The target was bS18, a protein of the small subunit of the bacterial ribosome. Its binding site combined helical surfaces with loops and the N-terminal tail, and was rich in arginine and lysine, with hydrophobic side chains among them. The binder was an antibody Fv.

Target sequence: MARRNKPCYFCTNKKAKLDYKEVKTLERFLTNRGKIVPRRITGNCAKHQRQLTRAIKRARNIALLPYVKE

Starting design: VH: EVQLVQSGAEVKKPGASVKVSCKASGYTFTDYVIHWVRQAPGQGLEWIGGIELKEGDTYYRRKFQGRVTMTADTSTSTVYMELSSLRSEDTAVYYCARLNFLGLSNSDYFDYWGQGTLVTVSS VL: DVQVTQSPSSLSASVGDRVTITCRSSQSIDSSSGYIYLSWYLHKPGKAPQLLIYDVSTRASGVPDRFSGSGSGTDFTLTISSLQPEDFATYYCLQIFLFRATFGQGTKVEIK

In silico complex, binder last:
């Protein structure tokens, strides 16, 4: 099955910044428990998914975003 | 053939909880996401939330956080939506719907729907 | 959070009429459509909603040619080129991103 033929969110949306301070952008990529949404769900390319993960982890370290909860 | 079959109508009192089921067939259950949408009398469609079936991750509309719980039983290919602390405004037809999503397709949309479950909340 | 506004809320039309329904999103969807968040549904009382259009303009399987979708940015349109008796229903646009969804309030199409 061809899963998609479109670039990922960050490839096509240049206004969306992949930066740990961009809480509103980053929180769209969290589940209701605060888990980072996996790549198979987001459709992000590998590069941008890695950058997203890093940005979220940085934001967690300074309490801008939540850690995973039960 | 893809089918989503929901449990039957429910009548509840304010303050109670309701648990609606949605049994899926005709596709690989854990490869998709199931969402819940409701329509109250005289109102439009309202999204409640969804559950991703491979890892069990949930996504709730903020308005329902704290009152809604979505779970799944992969052995029976069944999703459950439980809504607690019911109010009269929760009276609605509740639908489950299968999401095609960006990781699976080129867009997000609901391709298959359950038949609907009427939940009536009255004193 | 995304706000989605449809217009009109209702309309009366005759069989054969051209019907246009608009949907406005508070969040812009770029023309490249890297994230196509807009779909259209038909809903009749007592039946489940039915997908008509996804990805702004792609007709779902089995949907007649008289249904078409268009738009970009914040403004989107569903057009029924020649209304048929079975088309009297309520129509919804839906914007969705990463499983978070917002329906428009609906447009009821009634027979004149």
């Amino acid at each position: 099955m061809a899963r998609r033929n479109k670039p990922c969110y960050f490839c096509t949306n240049k206004k969306a910044k992949l930066d740990y301070k961009e809480v509103k952008t980053l929180e769209r990529f969290l589940t209701n428990r605060g888990k980072i949404v996996p790549r198979r769900i987001t459709g992000n390319c590998a590069k941008h998914q890695r950058q997203l993960t890093r940005a979220i982890k940085r934001a967690r370290n300074i309490a801008l975003l939540p850690y995973v909860k039960e | 053939e893809v089918q989503l079959v929901q449990s039957g109508a429910e009548v509840k009192k304010p303050g109670a909880s309701v648990k609606v089921s949605c049994k899926a067939s005709g596709y690989t259950f854990t490869d998709y996401v199931i969402h819940w949408v409701r329509q109250a009398p005289g109102q439009g469609l309202e999204w409640i939330g969804g559950i991703e079936l491979k890892e069990g991750d949930t996504y709730y509309r903020r308005k329902f956080q704290g009152r809604v719980t979505m779970t799944a039983d992969t052995s029976t290919s069944t999703v459950y939506m439980e809504l607690s602390s019911l109010r009269s405004e929760d009276t609605a037809v509740y639908y489950c719907a299968r999401l095609n999503f960006l990781g699976l397709s080129n867009s997000d949309y609901f391709d298959y729907w359950g038949q609907g479950t009427l939940v009536t909340v009255s004193s | 959070d995304v706000q989605v506004t449809q217009s009109p809320s209702s309309l009366s039309a005759s069989v054969g009429d051209r019907v246009t329904i608009t949907c406005r999103s508070s969040q812009s969807i770029d023309s490249s459509s890297g994230y196509i968040y807009l779909s259209w549904y038909l809903h009749k009382p007592g039946k489940a909603p039915q997908l008509l259009i996804y990805d702004v303009s792609t007709r779902a399987s089995g949907v007649p040619d008289r249904f078409s979708g268009s738009g970009s940015g914040t403004d989107f349109t569903l057009t029924i080129s020649s209304l048929q008796p079975e088309d009297f229903a309520t129509y919804y646009c839906l914007q969705i991103f990463l499983f978070r969804a917002t329906f428009g309030q609906g447009t009821k199409v009634e027979i004149k």

All structures and binding outcomes described here were predicted by computer, and none was measured. Numbering is sequential along each chain. Antibody residues are marked heavy or light, and unmarked residues belong to the target.

The first step was heavy E55W, and the takeaway was that predicted binding deteriorated sharply. The glutamate, in CDR-H2, had formed a salt bridge with K35. The variant could not be placed reliably on the target, so the cause was uncertain, although a bulky indole may have been hard to accommodate there. The starting sequence remained the working design.

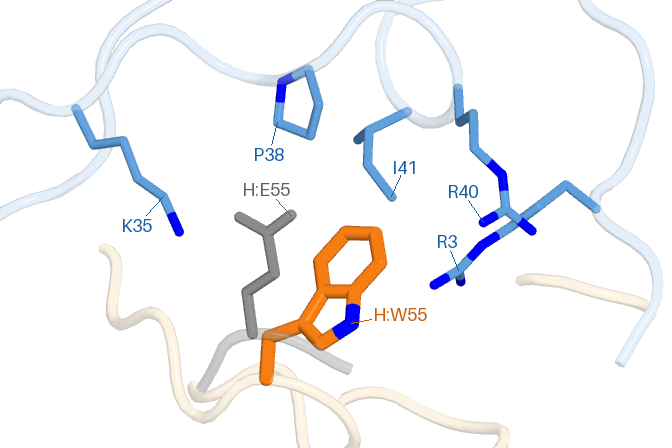
Heavy E55W near target K35, P38 and R40, with the old side chain in gray, the new one in orange and target residues in blue. In every panel, a dashed line is a polar contact in that particular model; the text counts only contacts that most of the models share.

With heavy L104D/light L38F applied, binding was predicted to be maintained. Neither position, in CDR-H3 and CDR-L1 respectively, held a steady target contact before or after mutation, which probably explained the tolerance. Elsewhere, heavy D31 came to rest against A2 and heavy L102 against R3, without evident benefit. The pair was not kept.

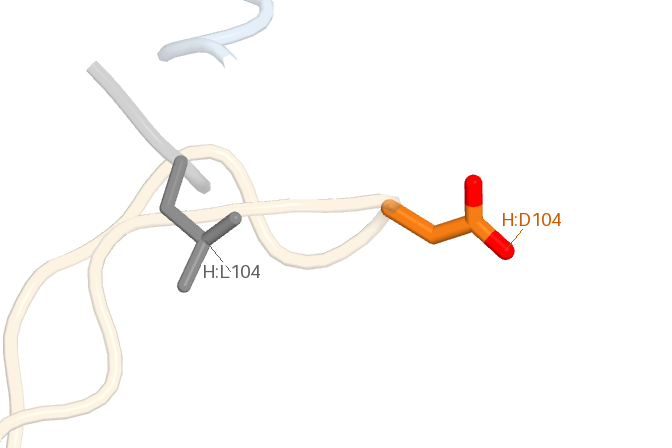
Heavy L104D, with the old binder laid onto the new pose and no target residue near enough to draw.

The heavy T58H variant was expected to bind far more weakly than the working design. This CDR-H2 threonine had hydrogen-bonded to N32, in part backbone to backbone. Histidine yielded no trustworthy pose, perhaps because its larger ring obstructed the close approach of the main chains. Threonine stayed.

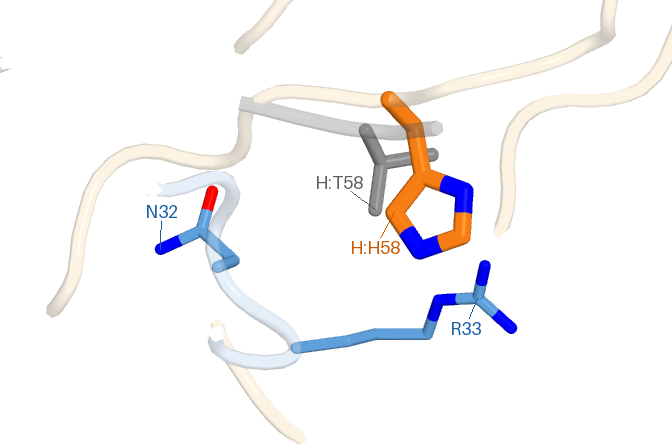
Heavy T58H beside target N32 and R33.

For light G34Q, in CDR-L1, predicted binding held steady. The glycine had only grazed K6 and P7, and the glutamine merely brushed T12, as befitted a position at the rim. A new salt bridge from heavy R62 to E27 and a hydrogen bond from light Y37 to K6 brought no net advantage, and the mutation was set aside.

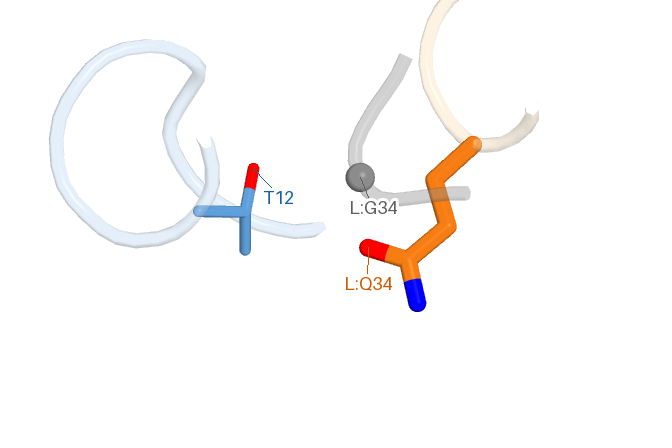
Light G34Q beside target T12.

With light L98I in place, modelled binding was enhanced. The CDR-L3 leucine had lain against F29 and T42, and isoleucine preserved both contacts while also reaching V37. Branching closer to the backbone apparently fitted this largely nonpolar patch better, at no change in size. The variant became the working design.

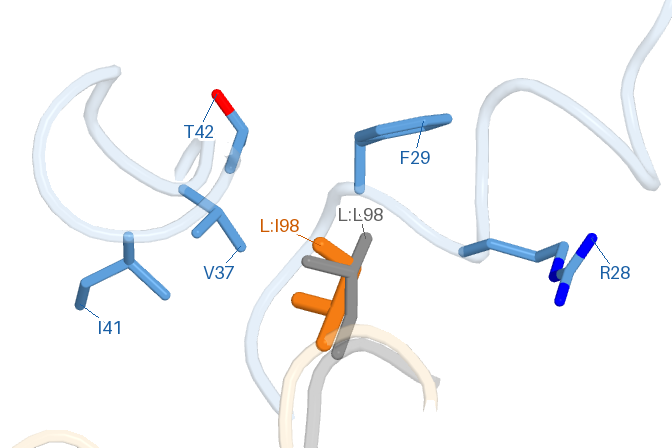
Light L98I among target F29, V37 and T42.

The light R100I variant was predicted to bind more weakly than the new working design. The arginine, also in CDR-L3, had hydrogen-bonded to the backbone of R28 and L30. Isoleucine, whose side chain has no donor, found no lasting contact, and light I98 lost its hold on V37. New contacts from heavy F101 to R4 and heavy L102 to R3 evidently did not compensate, so arginine was retained.

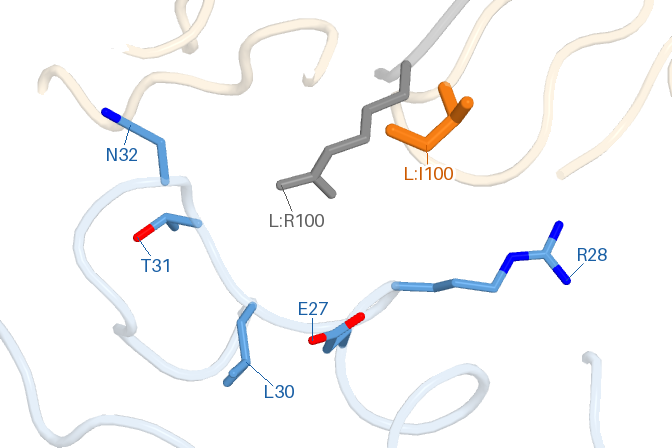
Light R100I near target R28, L30 and T31.

The next step was light F99N, and computed binding improved. The CDR-L3 phenylalanine had leaned on I41, which asparagine scarcely reached, while heavy E55 gained a salt bridge to R40. The local contacts did not explain the gain, though removing the ring may have let neighbouring loops settle differently. The mutation was carried forward.

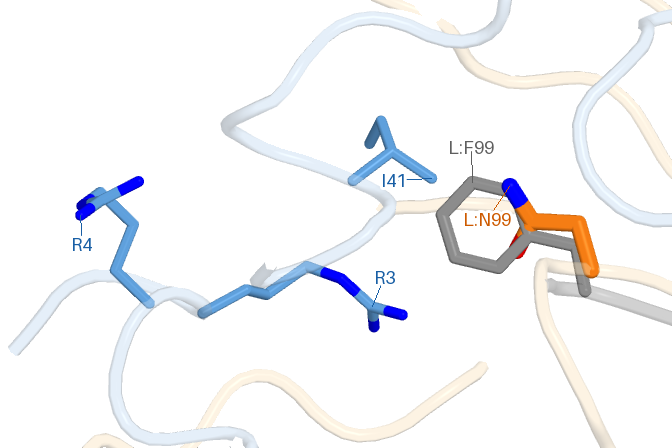
Light F99N with target R3, R4 and I41.

With heavy E52D/L104D applied, binding was predicted to strengthen. In CDR-H2, the shorter heavy D52 kept the salt bridge to R40, while heavy D104, like the leucine before it, only skimmed N5. Heavy E55 lost its bridge to R40, and light Y35 its packing against P7. A better-fitting carboxylate or extra negative charge near the basic tail could have helped, but neither mutation was tested alone. Both entered the working design.

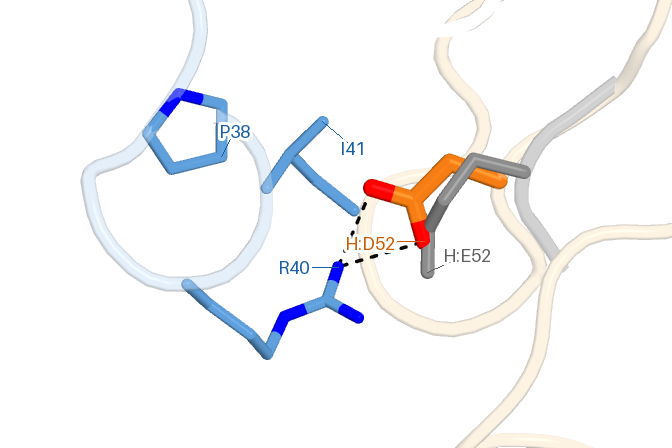
Heavy E52D beside target P38, R40 and I41.

The light S33N variant was expected to bind on a par with the working design. The CDR-L1 serine had hydrogen-bonded to N13, whereas asparagine made no persistent contact. That peripheral bond therefore seemed to contribute little, and the working design was left unchanged.

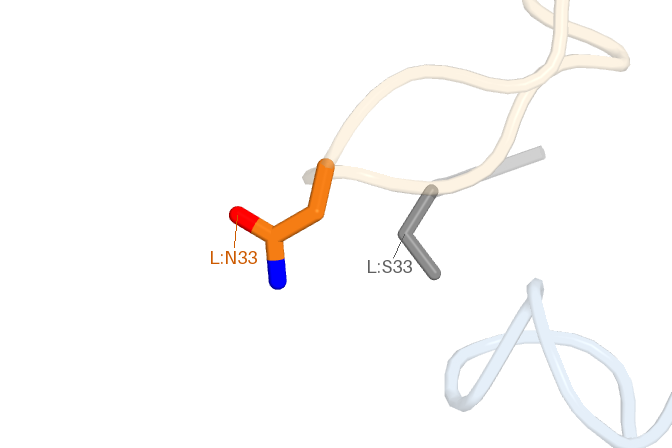
Light S33N, with the old binder laid onto the new pose and no target residue within drawing distance.

For the reversion light I98L, the takeaway was a decline in predicted binding. Leucine still met F29 and T42 but touched R28 in place of V37, and heavy Y59 also lost contact with V37. This supported the inference that covering V37 mattered, and isoleucine was kept.

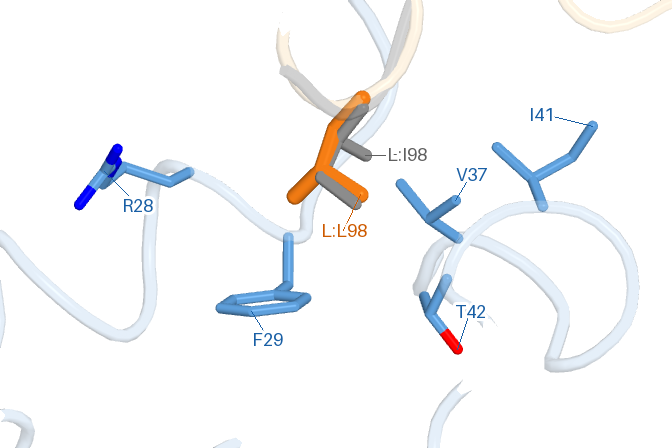
Light I98L among target R28, F29, V37 and T42.

With heavy D52K/D108N introduced, modelled binding was greatly reduced. Heavy D52 had paired with R40, and heavy D108, in CDR-H3, with R4 and K6. No dependable pose emerged for the variant. Reversing one charge and erasing another plausibly spoiled the match to a basic surface, although their shares could not be separated. Both aspartates stayed.

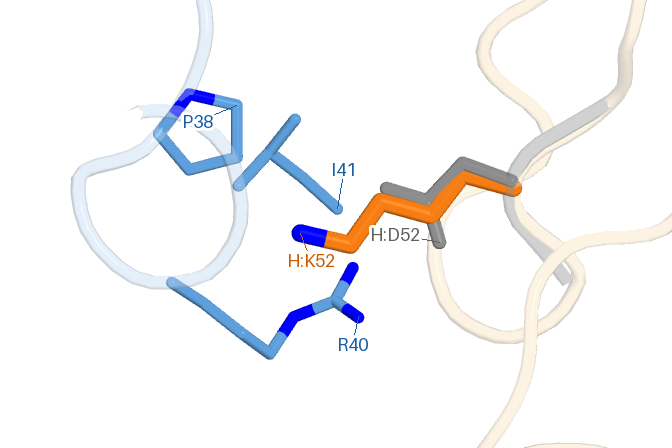
Heavy D52K near target P38, R40 and I41, with the variant laid onto the earlier design's pose.

The heavy K54R variant was predicted to bind about as well as the working design. Lysine and arginine both lay against R40 from CDR-H2, but arginine brought its positive charge close to that of R40. A new backbone hydrogen bond from heavy D31 to R40 may have offset the repulsion. The mutation was not adopted.

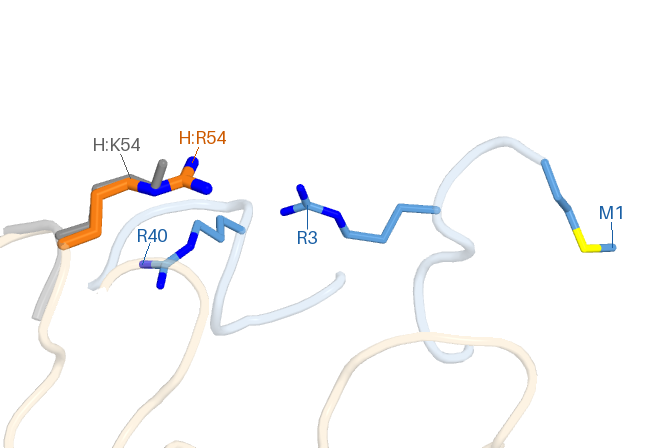
Heavy K54R with target M1, R3 and R40.

In the case of light N99I/R100P, computed binding fell steeply. The asparagine had made only glancing contact with I41, but the arginine had hydrogen-bonded to the backbone of L30. The variant had no reliable pose to inspect. Proline removed the donor and may have distorted CDR-L3, though a contribution from isoleucine could not be excluded. The pair was dropped.

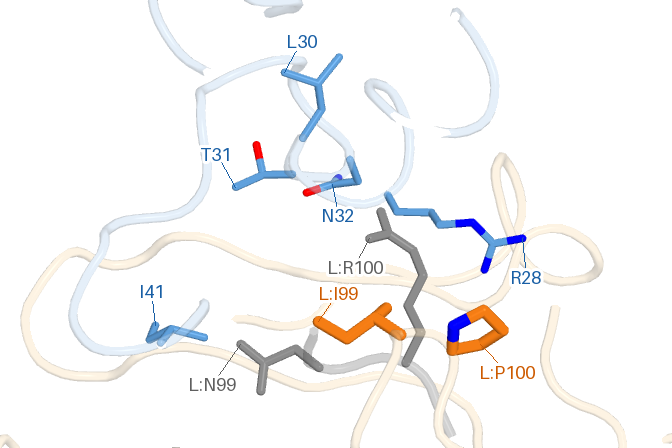
Light N99I/R100P near target R28, L30 and I41.

With heavy G103S/D108R applied, binding was expected to be much poorer. The CDR-H3 glycine had made main-chain hydrogen bonds with R3 and N5, whereas serine only brushed K6. Heavy R108 bonded to the backbone of I41 in place of the aspartate's salt bridges to R4 and K6, and heavy D52 gained contact with I41. Either mutation could have loosened the grip on the target's tail, and neither was kept.

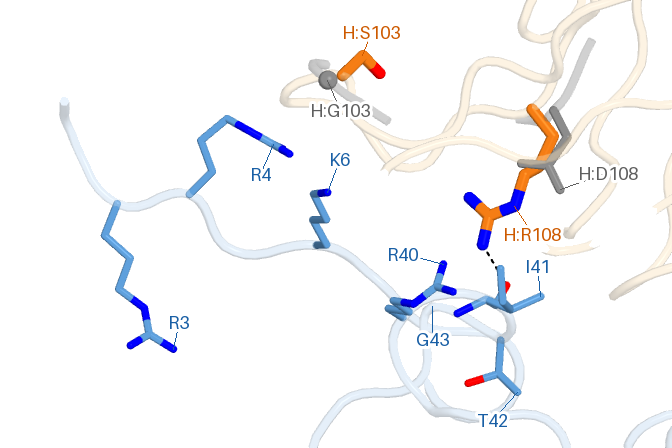
Heavy G103S/D108R with target R3, R4, K6 and I41.

The heavy E55N/D104R variant was predicted to match the working design. Asparagine gave up the salt bridge to K35 for faint contacts with K35, P38 and R40, while arginine, replacing an aspartate that had skimmed N5, put a like charge near R3. The contacts did not explain why this was tolerated. The result did suggest that tryptophan at heavy 55 had suffered more from bulk than from lost charge. The pair was not taken up.

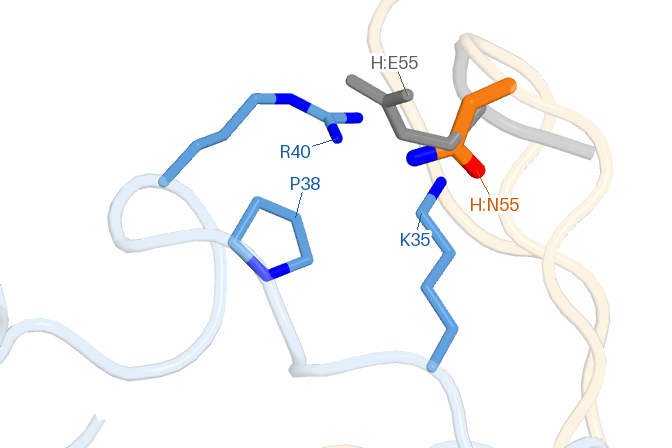
Heavy E55N beside target K35, P38 and R40.

The best design in the series carried heavy E52D/L104D and light L98I/F99N. Its predicted binding was far better than that of the start, and its interface was modelled with moderate confidence.

Final design: VH: EVQLVQSGAEVKKPGASVKVSCKASGYTFTDYVIHWVRQAPGQGLEWIGGIDLKEGDTYYRRKFQGRVTMTADTSTSTVYMELSSLRSEDTAVYYCARLNFLGDSNSDYFDYWGQGTLVTVSS VL: DVQVTQSPSSLSASVGDRVTITCRSSQSIDSSSGYIYLSWYLHKPGKAPQLLIYDVSTRASGVPDRFSGSGSGTDFTLTISSLQPEDFATYYCLQIFINRATFGQGTKVEIK

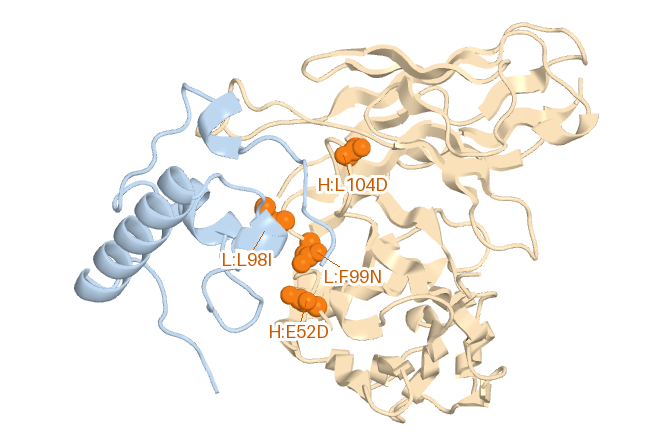
The final complex, with the target in pale blue, the binder in pale orange and side chains that differ from the start as orange spheres.

Overall, the predictions favored a binder that met the target's basic residues with carboxylates: aspartate at heavy 52 for R40, and at heavy 108 for R4 and K6. They also favored compact residues where backbones paired, with threonine at heavy 58 against N32 and glycine at heavy 103 along R3 and N5, although the evidence for heavy 52, 103 and 108 came only from paired mutations. In CDR-L3, the preferred arrangement was isoleucine at light 98 over F29, V37 and T42, asparagine rather than phenylalanine at light 99, and arginine at light 100 to bond with the backbone of L30. Light 33 and 34 and heavy 54 and 104 appeared more forgiving. The changes to avoid were large rings at heavy 55 or 58, loss of the donor at light 100, and combinations that put positive charge at heavy 52 or 108.